# Nanobody variants against a Natrialba TRAM domain protein

A glutamate on a target loop offers a binder both a negative charge and a stretch of backbone for hydrogen bonding. It belongs to a TRAM domain-containing protein from Natrialba, at a site that also includes the N-terminal helical region, a short strand and a second loop. All structures and binding effects here are computational predictions, with no experimental measurements behind them.

Target sequence: MTAIRDELAIAVGVGDRFCVEVAQCEGTLVATHPREGSPLDIAVVEGIDQLEGVPATPVEVEIEPRIVEDYVVGRLVAVDCSTPDLP

Starting nanobody: DVQLVESGGGLVQAGGSLRLSCAASGFTFSHYAMYWGRQAPGKGREWVSGISASGSRTAYASSVKGRFTISRDNAKNTLYLQMNNLKPEDTALYYCVKLDGIIIDLGSDDNSGEYWGQGTQVTVSS

Predicted starting complex, target first:
């Protein structure tokens, strides 16, 4: 494993959970990464089998140690979470 | 094949600037995040910066933040690194990097999905 893989995993928050708003982009649920230091947004592609369309409220996503093109993979762990208080 | 060809390195005095380029081919450049890495003499490779496919998100190692700017031109399949206020500790071979797949590689030294160019040398004199 190179240092670049280690640093990228830290930057995207592998193993951390975030409460994010999702939208559908070309058939994939995506979210803006809330961490400014991440070079990648999130593709929420795991844990989504039971969803009935695009959630209208934020969802809790855990970051998996995998990237696809320019997304880090996220796993849905809960629906209807509160977004982080930014101001 | 993926091919990554870096250029723009050279000898520069401390406080100076350089702009590195990386010509990419063999893949759909505009679909992938890209990275710069470097290797100083006698040291391991380290991460410098990353940029999303569209260029809308960027990230930097703490040692270069505020001095280096990563950018890309998807029409030209080219990645850039603008390096300002260079320091002797920035002396290294700089690499363009493409990365996809598993970020944590437990129990293997296999670098599948990780591609590095040949590198371009940057030497910063005091």
């Amino acid at each position: 494993m190179t240092a670049i893989r280690d640093e990228l995993a830290i930057a995207v928050g592998v193993g951390d959970r975030f409460c994010v708003e999702v939208a559908q982009c070309e058939g994939t649920l995506v979210a803006t990464h809330p961490r400014e230091g991440s070079p990648l947004d999130i593709a929420v592609v795991e844990g989504i089998d039971q969803l009935e369309g695009v959630p209208a409220t934020p969802v809790e996503v855990e970051i998996e140690p995998r990237i696809v093109e320019d997304y880090v993979v996220g796993r849905l762990v809960a629906v209807d979470c509160s977004t982080p208080d930014l101001p | 094949d993926v091919q990554l060809v870096e250029s723009g390195g050279g000898l520069v005095q401390a406080g100076g600037s350089l702009r590195l380029s990386c010509a990419a081919s063999g893949f759909t450049f505009s679909h992938y995040a890209m990275y710069w890495g470097r290797q100083a003499p006698g040291k391991g490779r380290e991460w410098v910066s990353g940029i999303s496919a569209s260029g809308s998100r960027t990230a930097y190692a703490s040692s270069v933040k505020g001095r280096f700017t990563i950018s890309r031109d998807n029409a030209k399949n080219t990645l850039y690194l603008q390096m300002n206020n260079l320091k002797p500790e920035d002396t290294a071979l700089y690499y363009c990097v493409k990365l996809d797949g598993i970020i944590i590689d437990l129990g293997s030294d296999d670098n599948s999905g990780e591609y590095w160019g040949q590198g371009t040398q940057v030497t910063v004199s005091s």

Numbering runs sequentially along each chain, without an antibody scheme. Each variant is built on the reference, the best design so far, and compared with it.

At the start, the binder's CDR1 meets that glutamate, target E69. CDR2 reaches target D70 and the loop spanning H33 to D41, while CDR3 pairs with the backbone of target P65 and I67. Binder Y35, W47, V97 and W116 gather around target I4.

## S112P and G113R

These CDR3 changes leave computed binding about level. Binder S112 had a backbone hydrogen bond to target R5, which G113 only grazed, and neither replacement keeps a lasting contact. That bond appears dispensable. The starting design remains the reference.

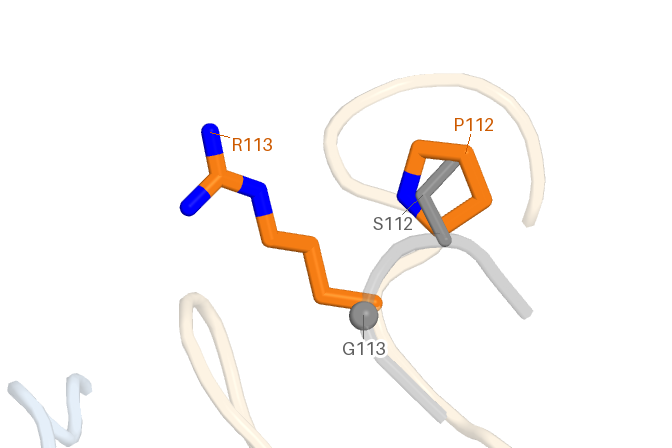
S112P and G113R, with old side chains gray and new ones orange; target residues, blue in the close-ups, are too distant to appear here. Dashes in these pictures mark polar contacts in a single prediction; the text follows the consensus of the predictions, so the two can differ.

## Y35M

Computed binding goes down with Y35M in CDR1. The tyrosine rested against target I4 and L8, whereas methionine keeps only L8, and binder V97 also loses I4. A flexible chain probably fills this hydrophobic patch less well than a broad ring. Y35 stays.

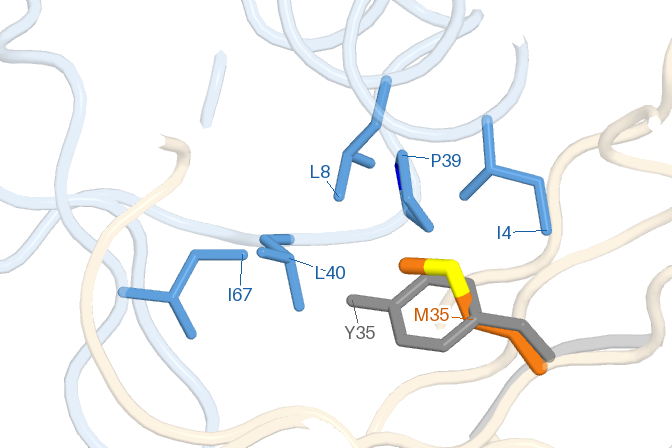
Y35M beside target I4, L8, P39, L40 and I67.

## Y35L

Y35L makes the binder much less likely to bind, by the model. Leucine loses target L8 and only brushes I4, and binder V97 again parts from I4. Hydrophobicity alone seems insufficient without the tyrosine's reach and shape, so the change is dropped.

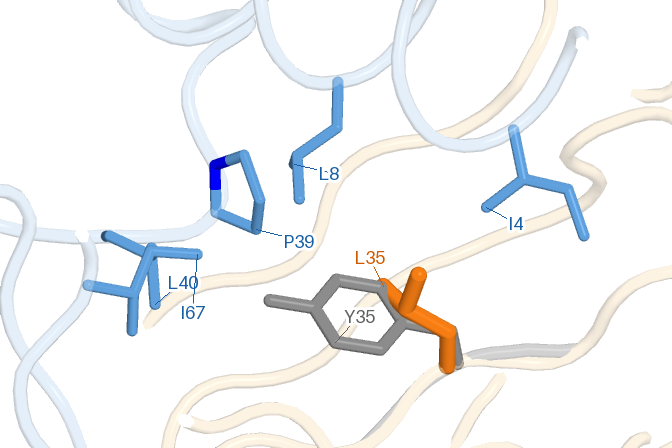
Y35L beside target I4, L8, P39, L40 and I67.

## A53G and G101A

Together, A53G in CDR2 and G101A in CDR3 barely move computed binding. Binder G53 keeps the backbone hydrogen bond to target D70 but loses alanine's packing. A101 gives up glycine's backbone bond with target I67, which binder I102 takes over, while I102 and I103 make new contacts with target R5. The rearrangement may offset the losses. Neither change is kept.

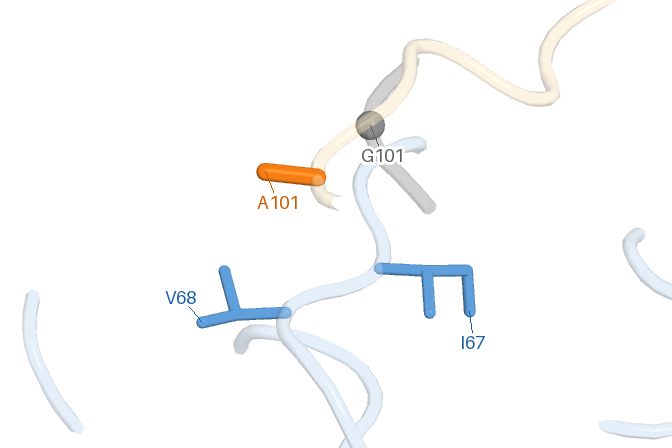
G101A near target I67 and V68.

## A33I and D100S

Computed binding goes down sharply with A33I in CDR1 and D100S in CDR3. Both original residues hydrogen-bonded to the backbone of target E69. Now I33 leans on target L40, S100 has no persistent partner, and binder Y32 loses E69 too.

Binder I102 gains a backbone bond to E69 and L106 meets target R5 and L8, apparently without compensating. This variant cannot separate the two changes, and both are discarded.

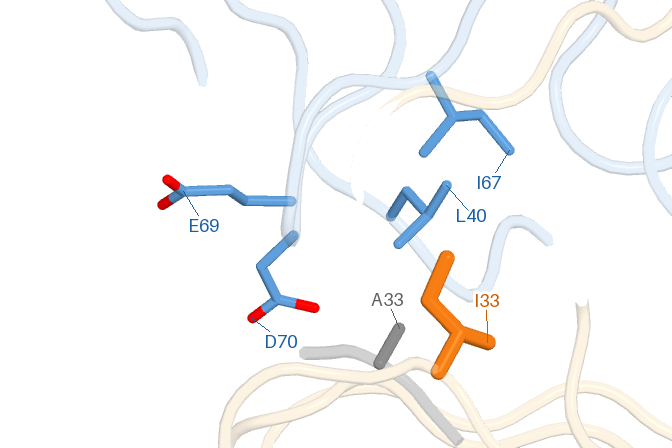
A33I among target L40, I67, E69 and D70.

## R57Y and L99N

By the model, R57Y in CDR2 with L99N in CDR3 is far less likely to bind. Binder R57 had hydrogen bonds to the backbone of target H33, R35 and S38 and a salt bridge with D41, while L99 lightly touched target L8 and I67. The variant cannot be placed reliably, so its contacts are unknown. Losing the arginine's network is a plausible cause, though L99N may contribute. The reference stands.

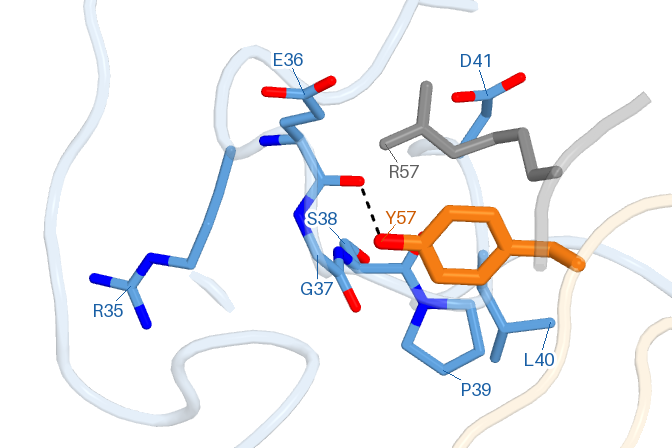
R57Y by the target loop from R35 to D41.

## Y32R

Y32R in CDR1 sends computed binding steeply down. Tyrosine lay against target E69, but arginine only skims D70, and binder L106 gains a contact with target R5. Even beside acidic residues, a positive charge seems a poor substitute for this ring. Y32 is retained.

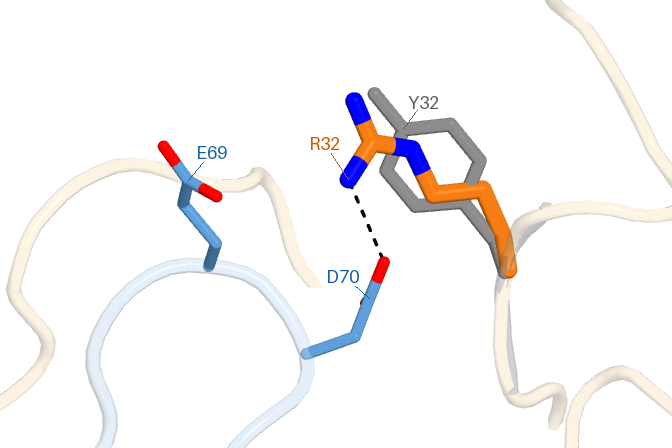
Y32R near target E69 and D70, with the old binder laid onto the new pose.

## L99V

Computed binding is essentially unchanged by L99V in CDR3. Leucine grazed target L8 and I67, and valine settles against L8. Either aliphatic side chain seems acceptable, and the reference keeps leucine.

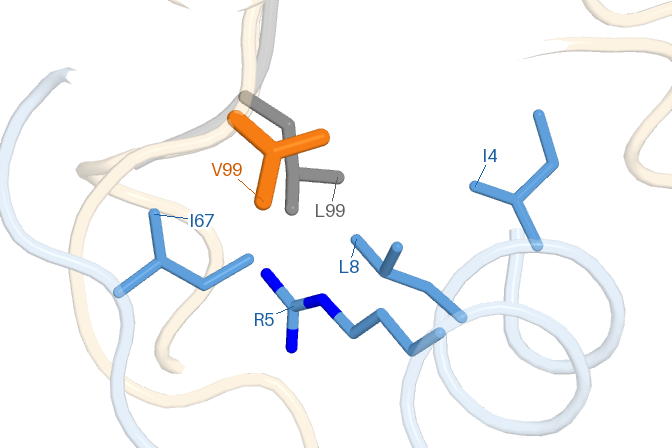
L99V among target I4, R5, L8 and I67.

## S54D and R57V

This CDR2 pair brings a large drop in computed binding. Valine retains contact with target P39 but lacks the arginine's hydrogen bonds and its salt bridge to D41. Binder D54 loses serine's faint contact with target D70, possibly through charge repulsion. Their separate effects are unresolved, and neither is carried forward.

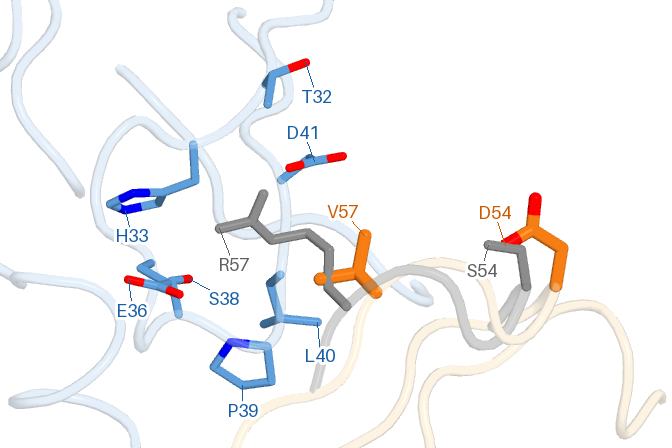
R57V and S54D, with target T32, H33, E36 and S38 to D41.

## H31R and E114G

Computed binding goes up with H31R in CDR1 and E114G in CDR3. Histidine only brushed target E69 and D70, whereas arginine forms salt bridges with E26 and E69. G114 gives up the glutamate's hydrogen bond to target T2 and salt bridge with R5, and binder R57 loses contact with target L40.

The new charge pairing is a plausible source of the gain, but neither change is tested alone. This variant becomes the reference.

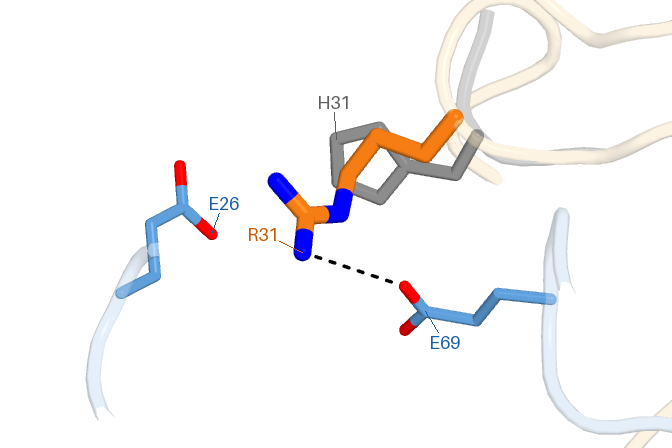
H31R with target E26 and E69.

## D100S

On its own, D100S leaves the binder much less likely to bind, by the model. In the current reference, D100 only lightly touches target I67 and E69, yet with serine the pose shifts and binder Y32 and A33 both lose E69. New backbone bonds from binder I102 to E69 and I104 to I67 accompany the shift.

The aspartate may hold the loops in register, which would also fit the result of A33I with D100S. It stays.

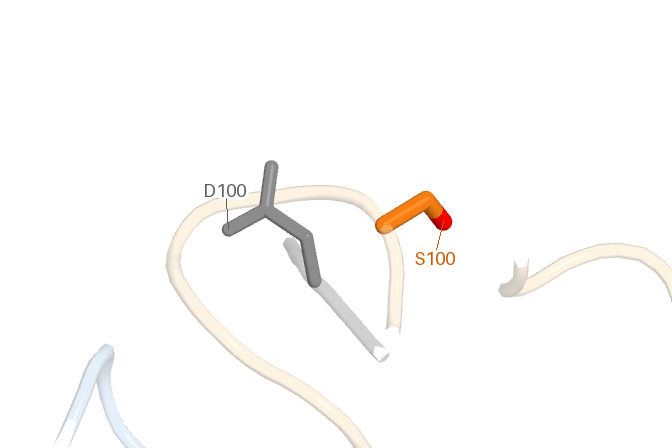
D100S, with the old binder laid onto the new pose and no target residue close enough to draw.

## A33H

Computed binding falls a long way with A33H in CDR1. Alanine paired backbone to backbone with target E69, and the histidine variant has no dependable pose. As with isoleucine, extra bulk may prevent that close approach. A33 is kept.

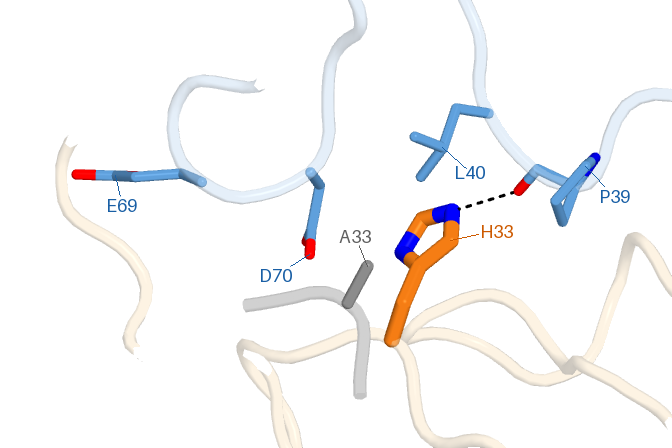
A33H near target P39, L40, E69 and D70.

## I104F

I104F in CDR3 is more likely to bind, by the model. Isoleucine made only glancing contact with target P65 in the reference. Phenylalanine nestles among target R5, L8, A9, V14 and P65, probably filling a largely nonpolar recess that the smaller side chain left open. The variant is the new reference.

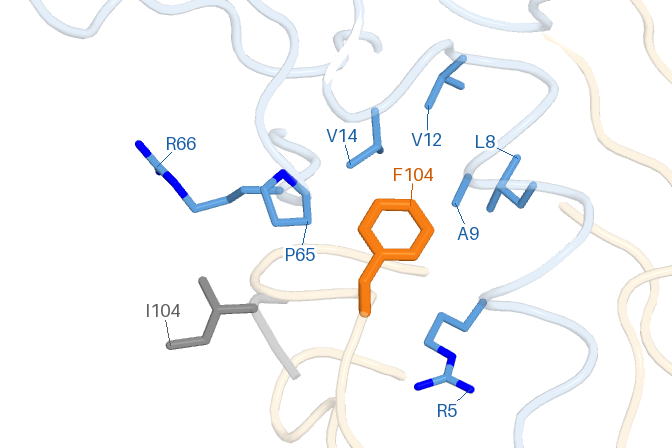
I104F among target R5, L8, A9, V12, V14, P65 and R66, with the old binder laid onto the new pose.

## R57I

With R57I alone in CDR2, computed binding goes down heavily, and no trustworthy pose emerges. Isoleucine cannot reproduce the arginine's side-chain hydrogen bonds to the target loop or its charge pairing with D41, which likely explains the loss. R57 remains.

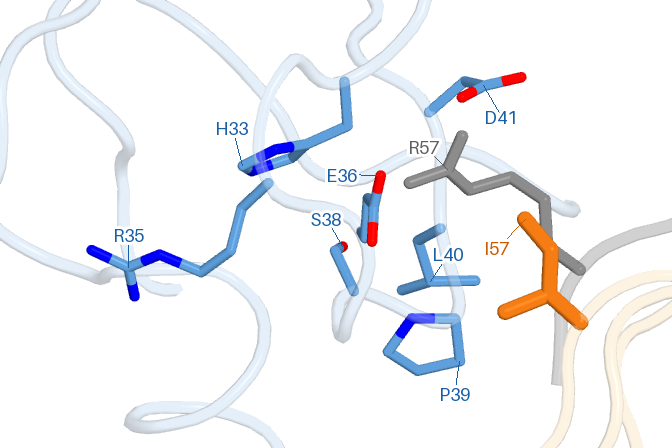
R57I beside target H33, R35, E36 and S38 to D41.

## Y32R and Y35L

Combining Y32R and Y35L in CDR1 lowers computed binding greatly, as each did alone in the starting design. Binder R32 does contact target E69 this time, but L35 scarcely reaches target L8. Binder S62 also loses its backbone bond to target E7, and F104 loses target V14. The reference keeps both tyrosines.

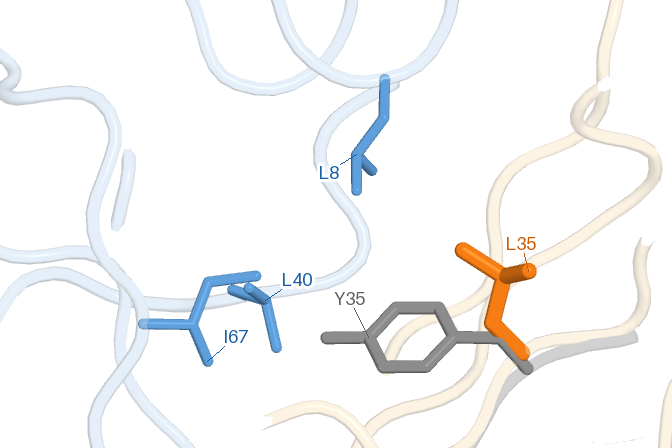
Y35L near target L8, L40 and I67.

## R57G

R57G in CDR2 is far less likely to bind, by the model. Glycine leaves only a faint contact with target P39 in place of the arginine's polar network. Since removing the side chain is costly too, crowding alone is unlikely to explain the other results here. The change is set aside.

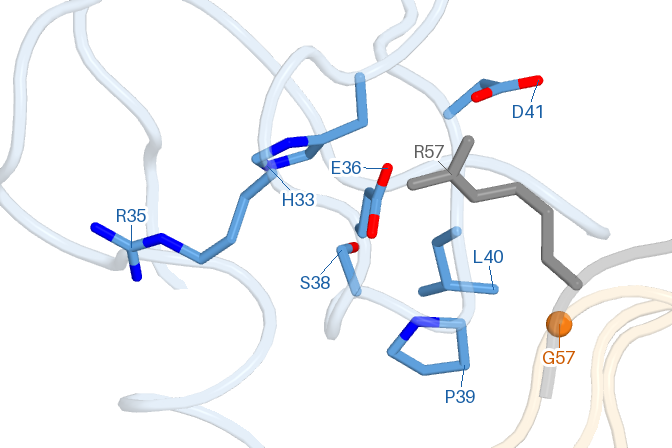
R57G beside target H33, R35, E36 and S38 to D41.

## A53S and I103S

Computed binding goes down with A53S in CDR2 and I103S in CDR3. Binder S53 keeps alanine's contacts with target D70 and adds a hydrogen bond. S103 loses isoleucine's backbone bond with target P65 and its packing against I67, which binder F104 now contacts. The loss at 103 may outweigh the added bond, though the pair leaves this uncertain. Neither is adopted.

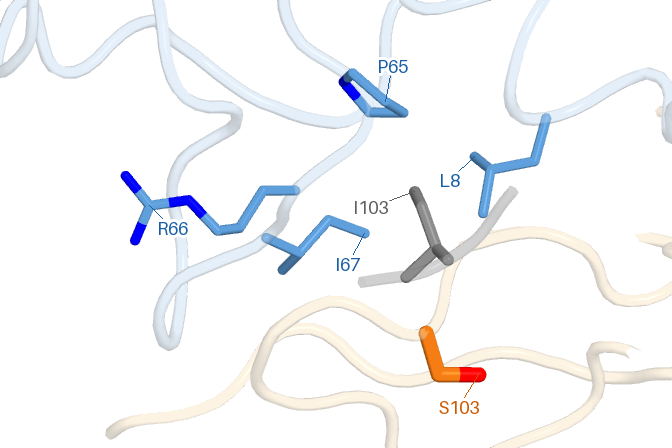
I103S near target L8, P65, R66 and I67.

## The resulting design

The best design carries H31R, I104F and E114G. It is more likely to bind than the starting nanobody, by the model, and its interface is predicted with confidence.

Final sequence: DVQLVESGGGLVQAGGSLRLSCAASGFTFSRYAMYWGRQAPGKGREWVSGISASGSRTAYASSVKGRFTISRDNAKNTLYLQMNNLKPEDTALYYCVKLDGIIFDLGSDDNSGGYWGQGTQVTVSS

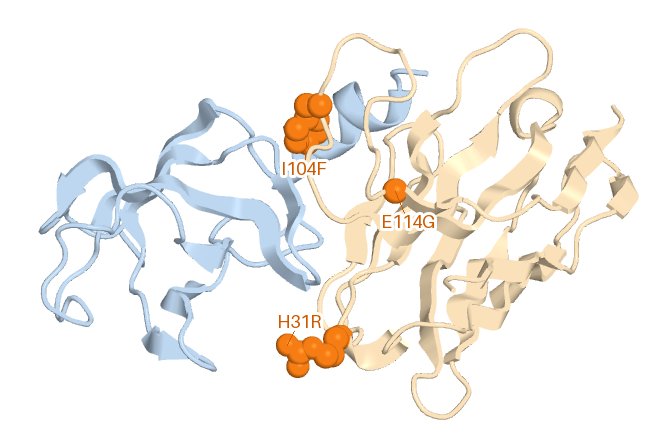
The final complex, with the target pale blue, the binder pale orange and side chains that differ from the start as orange spheres.

## What this target wants from a binder

Around target E69, the predictions favor tyrosine at binder position 32, a small residue at 33 and aspartate at 100. Arginine at 31 adds salt bridges to target E26 and E69, although its predicted benefit is seen only together with E114G. At binder 57 they favor arginine, which can bond to the target loop's backbone while pairing with D41.

The target's hydrophobic surface around L8 is best served, in the models, by tyrosine at binder 35 and phenylalanine at 104. Binder G101 and I103 pair with the backbone of target I67 and P65, and a nonpolar side chain at 103 looks preferable, on less direct evidence. Position 99 accepts leucine or valine, and 112 to 114 appear tolerant.

The predictions argue against replacing R57, enlarging A33, putting serine at 100, or trading the tyrosines for arginine at 32 or an aliphatic chain at 35.